# Mutating a helical minibinder against an ABM domain-containing protein

The site on this ABM domain-containing protein poses a mixed chemical problem. Small nonpolar residues and a tryptophan lie among arginines, polar side chains and backbone groups, spread over helices, strands and loops. A binder has to cover the nonpolar surface while leaving the polar groups with either water or a hydrogen-bonding partner.

Target sequence: MTEAVEITTFQLAHGLTMKDFIKANKDINIWLKSQKGFVSRRICERDDGSILDMLIWKSAEDGRRAASGIVTEMAGSPVHAAINQSTVDWTISAVHHTMDG

Starting minibinder, 83 residues: MKKMTEEEKEREKMWKGMIGLLKFMIKVLEKRPPESATKQRLLEILKSMQKKLEEEGPNEKTMKEVLQEMKELDDEVVEFMAQ

Modelled complex:
Amino acid sequence: MTEAVEITTFQLAHGLTMKDFIKANKDINIWLKSQKGFVSRRICERDDGSILDMLIWKSAEDGRRAASGIVTEMAGSPVHAAINQSTVDWTISAVHHTMDG
Amino acid sequence: MKKMTEEEKEREKMWKGMIGLLKFMIKVLEKRPPESATKQRLLEILKSMQKKLEEEGPNEKTMKEVLQEMKELDDEVVEFMAQ
Repeated sequence: MTEAVEITTFQLAHGLTMKDFIKANKDINIWLKSQKGFVSRRICERDDGSILDMLIWKSAEDGRRAASGIVTEMAGSPVHAAINQSTVDWTISAVHHTMDG
Repeated sequence: MKKMTEEEKEREKMWKGMIGLLKFMIKVLEKRPPESATKQRLLEILKSMQKKLEEEGPNEKTMKEVLQEMKELDDEVVEFMAQ
């Protein structure tokens, strides 16, 4: 199995902060822990104030399956209203090289 | 000029989020090869959900119906998306 990196970038909905976004992810984080192939998540604020949300999956298929579940199983999550959806850029890429410490 | 209740404000925010999510799903799927009858059927379903939400407004009954329909898409969306 080749791990995969899921990168999502977006602006928060008007007036929301990183703290608001973290709170809106409470249900998503619980749900993610039960998803096949989930490894880790890092949520970052970039210098321009936009969000970079990075997930590591055991495979690209696991990541794509979970992404589908975010928009179906978790369609009712407050996370969706926290995101300016028109600004979303979403990619998932297989890892071709790993350098561990 | 009427003030919205906190419940009405939250419903409208969720309604906007649902529409945004559907628009994003449509955008992603339109770019996804291959072109197929399955892809077209899924796009038609998603566009119908978007239209229903936009035409009915932040209506609790309509929003519950669309949420259920989105949850029921999971197997078809997963199969198509996982390709």

All structures and binding changes described here are computational predictions, not experimental observations.

In the starting design, binder helix 1 sets M14 against target G76, L21 against target V71 and H80, F24 against target V88 and W90, and M25 against target V71. Helix 3 adds L67 and M70, both at target A75. Mutations always refer to the binder, and each variant is made from the running best, initially the starting design.

## F24I+R32G+M70A

Binder F24 rests on target V88 and W90, loop residue R32 grazes target R64 and W90, and M70 lies against target A75. F24I+R32G+M70A yields a binder predicted to grip the target far less firmly than the running best. No reliable pose emerges, and the variant is dropped. Lost nonpolar packing and a looser loop are plausible causes, but the mutations cannot be separated.

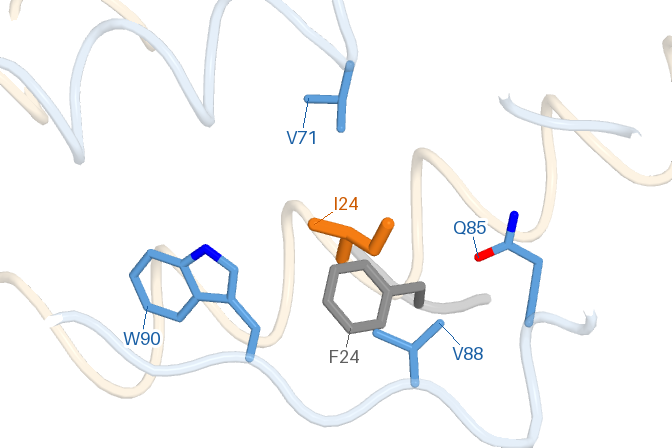
F24I near target V71, Q85, V88 and W90, with the old side chain gray, the new one orange and target residues blue. Throughout, dashed lines are the polar contacts of just the one model drawn; only those that persist from model to model count as bonds in the text.

## F24L

Leucine replaces the binder ring that covers target V88 and W90. For the F24L variant, predicted binding persists about unchanged. L24 keeps the contact with target V88 but not W90, suggesting that an aromatic ring is dispensable here. The running best keeps F24.

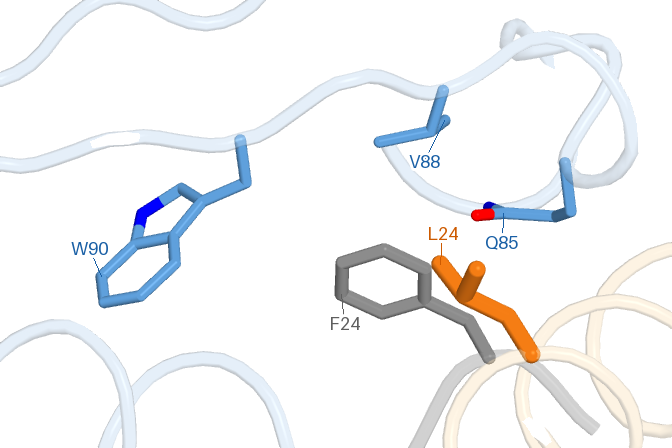
F24L beside target Q85, V88 and W90.

## Q83W

The binder's C-terminal Q83 only brushes target R64. With Q83W, predicted binding comes out about equal to the running best. The tryptophan also just brushes R64, so its large ring apparently finds little to cover. Elsewhere, binder L21 reaches target A75 and binder D74 hydrogen-bonds to target S68, without evident benefit. The mutation is not kept.

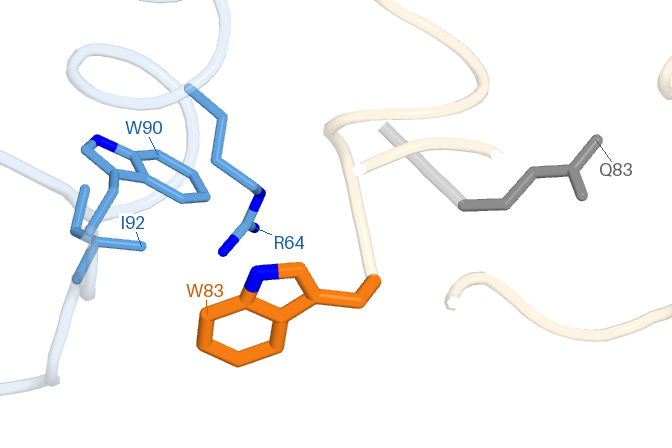
Q83W with target R64, W90 and I92, the old binder laid onto the new pose.

## L67F

Binder L67, in helix 3, sits against target loop residues A75 and G76. The predicted effect of L67F is that binding gets weaker. The variant cannot be placed with confidence and is discarded. A larger, rigid ring may fit poorly against a loop that offers little beyond backbone and a methyl group.

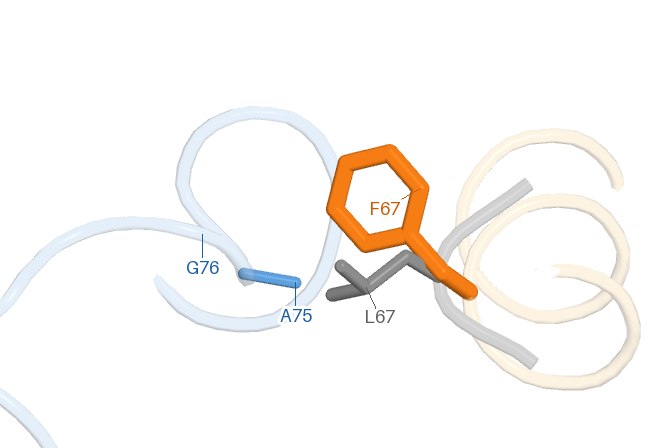
L67F next to target A75 and G76.

## L21A

Binder L21, in helix 1, contacts target V71 and H80. L21A yields a binder expected to grip the target far more firmly, and it becomes the running best.

A21 still meets both residues, but the pose shifts. Binder M14 gains contact with target A75, binder M18 forms a backbone-to-backbone hydrogen bond with that same alanine, and the backbone of binder G20 hydrogen-bonds to target Q85. Binder L67 and M70 give up their packing on A75. The leucine probably acts as a spacer, and shortening it lets helix 1 settle where its backbone can pair with the target.

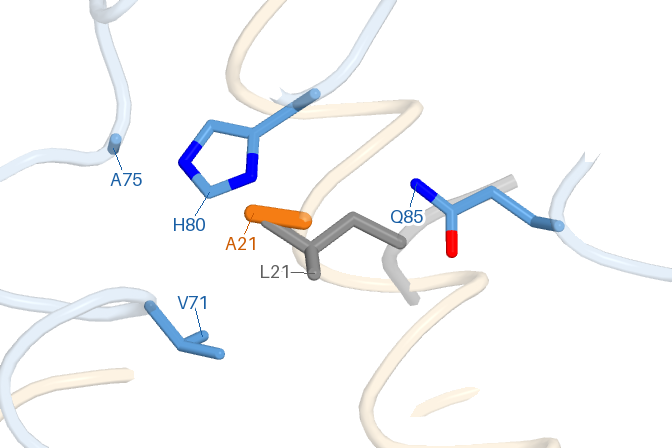
L21A among target V71, A75, H80 and Q85.

## E10K

Binder E10, early in helix 1, has no lasting contact with the target. For the E10K variant, binding is expected to stay much the same. The lysine finds no steady partner either, which may explain why reversing the charge matters so little. E10 is retained.

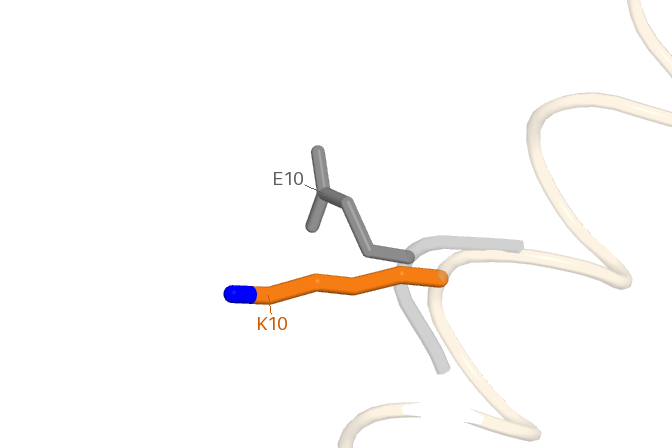
E10K, with no target residue close enough to be drawn.

## A82E

Binder A82, at the end of helix 3, lies against target R64. With A82E, computed binding comes out weaker than for the running best. The glutamate still touches R64 but sits near target E61, where like charges probably repel. Binder D74 and D75 also lose their salt bridges to target R65, and binder R32 leaves target W90. New contacts with target S86 and T72 apparently do not compensate, and A82 stays.

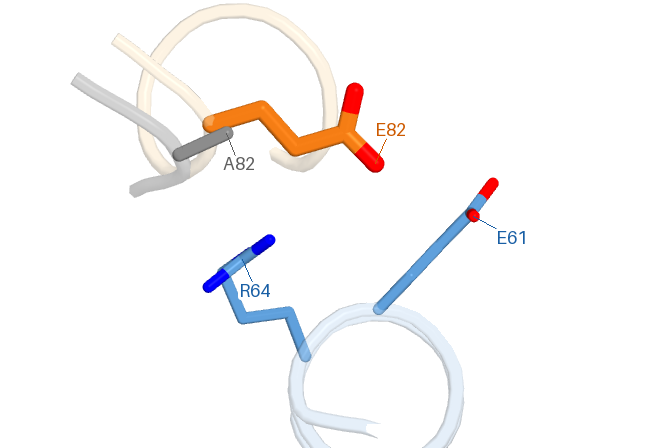
A82E near target E61 and R64.

## A82L

The same binder alanine, resting on target R64, now becomes a larger but uncharged residue. The predicted effect of A82L is that binding gets weaker. L82 lies against target E61 and R65 instead. Despite some gains elsewhere, binder M14 loses target A75, R32 trades target W90 for R64, and K31 loses its hydrogen bond to the target V88 backbone. Since glutamate and leucine both fare worse, size may matter here as well as charge. Alanine is again retained.

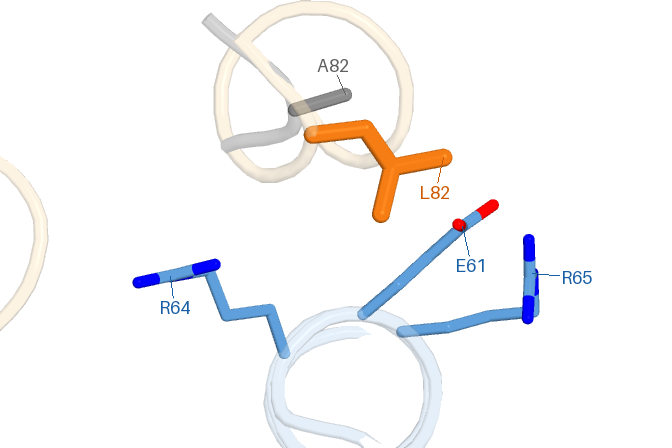
A82L with target E61, R64 and R65, the old binder laid onto the new pose.

## K23Q

Binder K23, in helix 1, leans on target Q85. K23Q yields a binder predicted to grip about as firmly as the running best. Glutamine makes the same contact, which suggests that the body of the side chain matters more than its charge. The mutation is not carried forward.

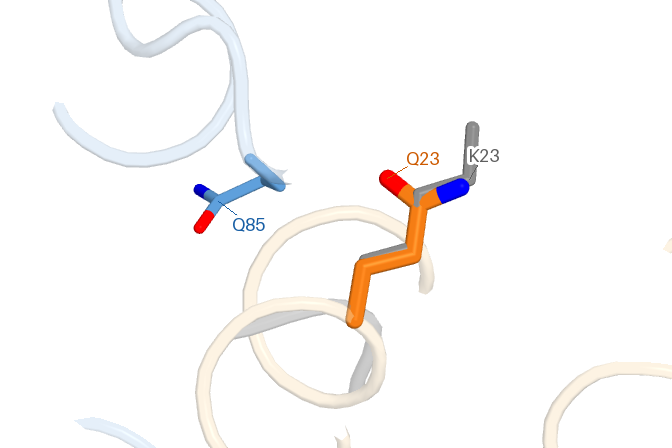
K23Q beside target Q85.

## M14Y+L67I+M81D

Binder M14 covers target A75 and G76, L67 now only skims target T72 and A75, and M81 rests on target R64 and W90. For the M14Y+L67I+M81D variant, modelled binding deteriorates sharply. It has no dependable pose and is set aside. Tyrosine could crowd the target loop, and aspartate lacks methionine's nonpolar reach, but neither effect is isolated.

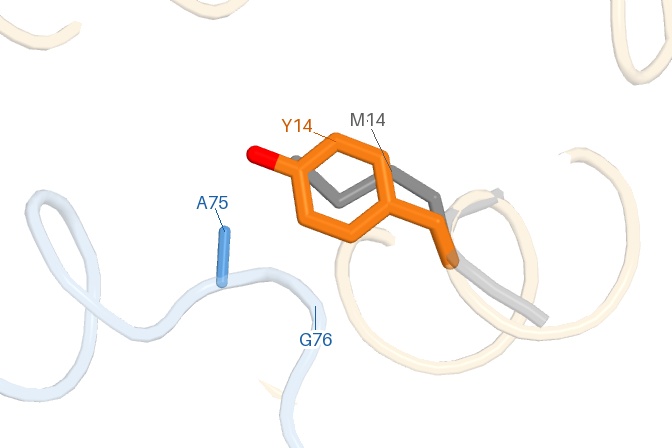
M14Y near target A75 and G76, the variant laid onto the earlier design's pose.

## K27A+L67V+D75G

Binder K27 lies along target S86 and V88, L67 lightly touches target T72 and A75, and D75 forms a salt bridge with target R65. With K27A+L67V+D75G, modelled binding comes out weaker than for the running best, which stands.

The new residues make only glancing contacts. Binder F24 and V28 find additional packing, but binder M18 loses its backbone bond to target A75 and binder A21 leaves target H80. Removing the salt bridge and the long lysine chain may both contribute, and glycine may destabilize helix 3.

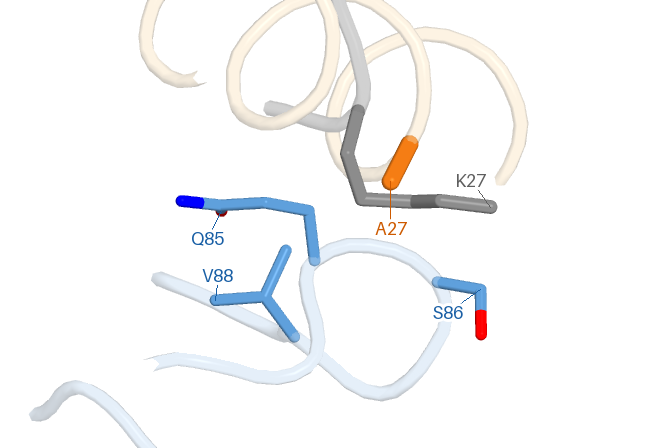
K27A beside target Q85, S86 and V88.

## F24I+V28D+L67Y

In the running best, F24 contacts target V71 and V88, V28 sits on target W90, and L67 grazes target T72 and A75. The expected effect of F24I+V28D+L67Y is that binding gets much weaker. The pose is uncertain, and none of the mutations is kept. Burying aspartate against tryptophan would be costly, and tyrosine may share the difficulty of L67F, although the individual effects are unknown.

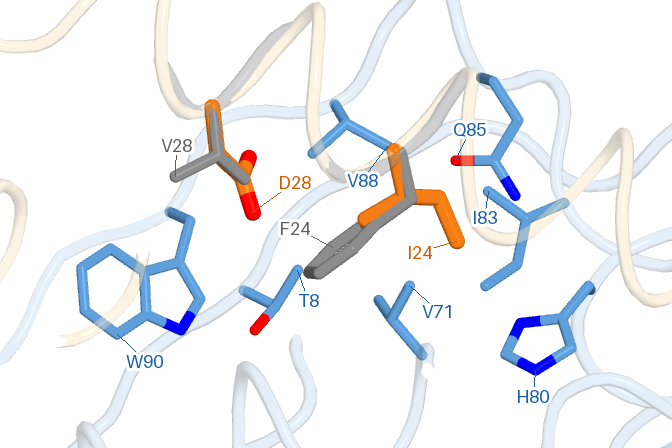
F24I and V28D with target residues including V71, Q85, V88 and W90, the variant laid onto the earlier design's pose.

## E10K+K13V+M14A

Binder E10 and K13 have no stable target partners, whereas M14 lies over target A75 and G76. E10K+K13V+M14A yields a binder predicted to grip far less firmly than the running best, and it is dropped.

K10 remains out of contact, V13 and A14 only skim the target loop, and binder R32 loses target W90. Because E10K alone is about neutral, the missing methionine packing is the likeliest cause, though valine's poor fit to helices could add to it.

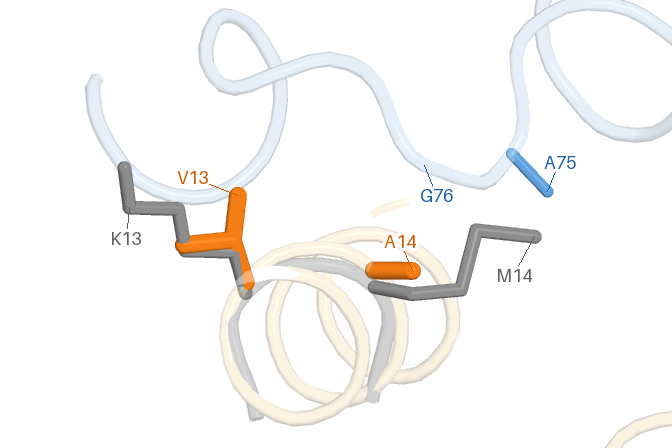
M14A and K13V near target A75 and G76.

## F24H

A smaller, polar ring replaces binder F24, which rests on target V71 and V88. For the F24H variant, computed binding persists at about the same level. H24 keeps V88 and gives up V71, while both touching and hydrogen-bonding to target Q85. The polar gain may offset the nonpolar loss. F24 remains in the running best.

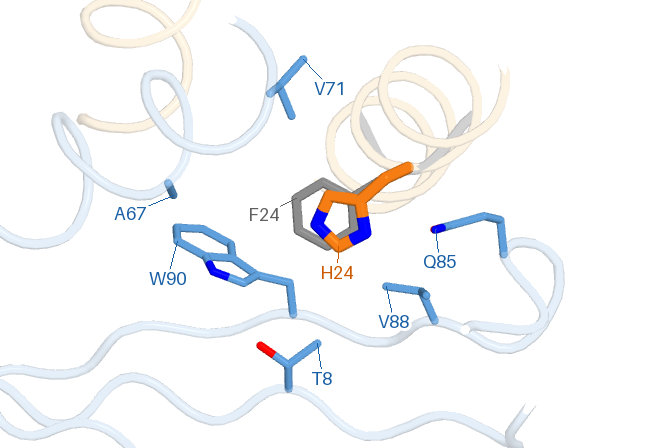
F24H among target T8, A67, V71, Q85, V88 and W90.

## A21H+K27F+V78D

Binder A21 meets target V71 and H80, K27 meets target S86 and V88, and V78 in helix 3 meets target R64 and R65. With A21H+K27F+V78D, predicted binding comes out far weaker than for the running best. No trustworthy pose is found, and the variant is rejected. Histidine restores bulk where alanine is preferred to leucine and may push helix 1 away, but the other mutations could also be responsible.

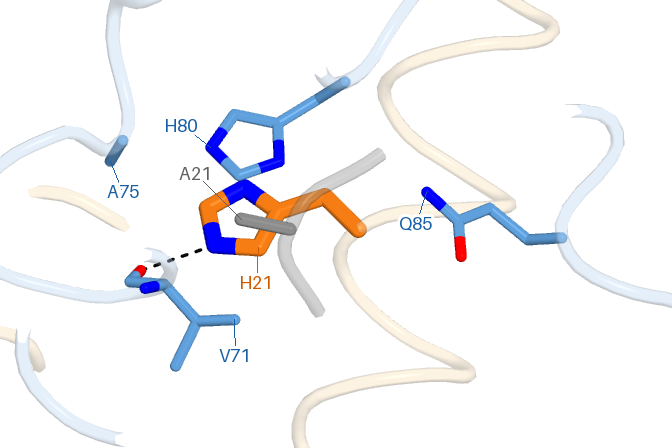
A21H among target V71, A75, H80 and Q85.

## M14A+L67I+M81Q

Binder M14 contacts target A75 and G76, L67 brushes target T72 and A75, and M81 spans target R64 and W90. The predicted effect of M14A+L67I+M81Q is that binding gets much weaker, so the running best is unchanged.

The pose shifts, and A14 and I67 have no steady contacts. Q81 still touches target R64 and hydrogen-bonds to its backbone and to target S68, but the backbone bonds of binder M18 and G20 disappear. New contacts apparently cannot make up for unseating helix 1. The result resembles the earlier variant containing M14A, without isolating that mutation.

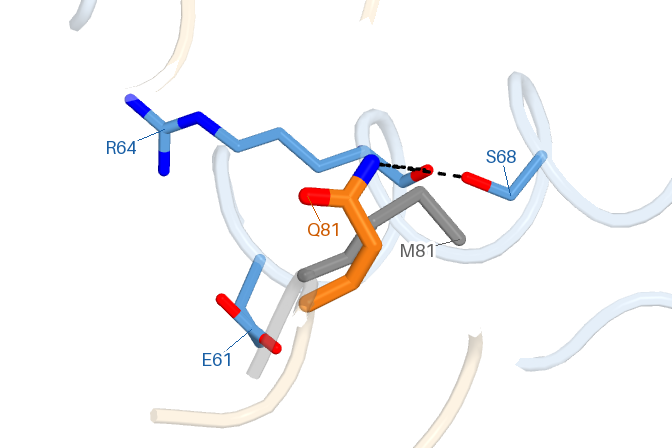
M81Q with target E61, R64 and S68, the old binder laid onto the new pose.

## E12D+L46H+D74A

Binder E12 in helix 1 and L46 in helix 2 make no persistent target contact, while D74 forms a salt bridge with target R65 and a hydrogen bond to target S68. E12D+L46H+D74A yields a binder predicted to grip more firmly, and it becomes the running best.

D12 and H46 remain without steady contacts, and A74 only grazes target S68. The contacts do not explain the gain. The aspartate may cost more in lost hydration than its bonds repay, but no single mutation can be credited.

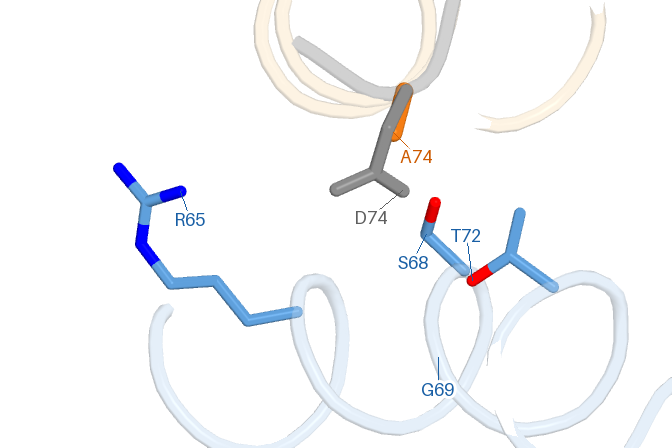
D74A near target R65, S68, G69 and T72.

## The overall best: E12D+L21A+L46H+D74A

The overall best design is predicted to bind far more strongly than the starting design, and its interface is modelled with confidence.

Final sequence: MKKMTEEEKERDKMWKGMIGALKFMIKVLEKRPPESATKQRLLEIHKSMQKKLEEEGPNEKTMKEVLQEMKELADEVVEFMAQ

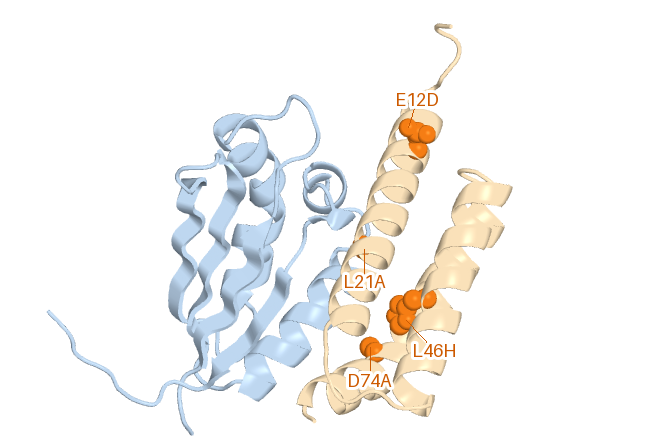
The whole final complex, with the target pale blue, the binder pale orange and the side chains that differ from the start as orange spheres.

## What this target wants from a binder

The predictions favor a closely seated helix 1. The clearest preference is for a small side chain at binder position 21, facing target V71 and H80, which appears to allow backbone hydrogen bonds from the binder to target A75 and Q85. Nonpolar residues surround it: binder M14 on target A75 and G76, M25 on target V71, and V28 on target W90. Binder position 24 covers target V88, and leucine or histidine serves about as well as phenylalanine. Binder K27 and K31 add packing and a hydrogen bond at the same target valine, while position 23 accepts lysine or glutamine.

On helix 3, the favored design places M70 on target V71 and sets V78, M81 and a small A82 against target R64, with M81 also reaching target W90. Binder D75 pairs with target R65, whereas the acid at binder position 74 appears dispensable.

The predictions disfavor leucine at binder position 21, phenylalanine at 67, and glutamate or leucine at 82. With less certainty, because the evidence comes from combined mutations, they also argue against replacing binder M14, trimming K27 and D75, or putting aspartate at the nonpolar contact positions 28, 78 and 81.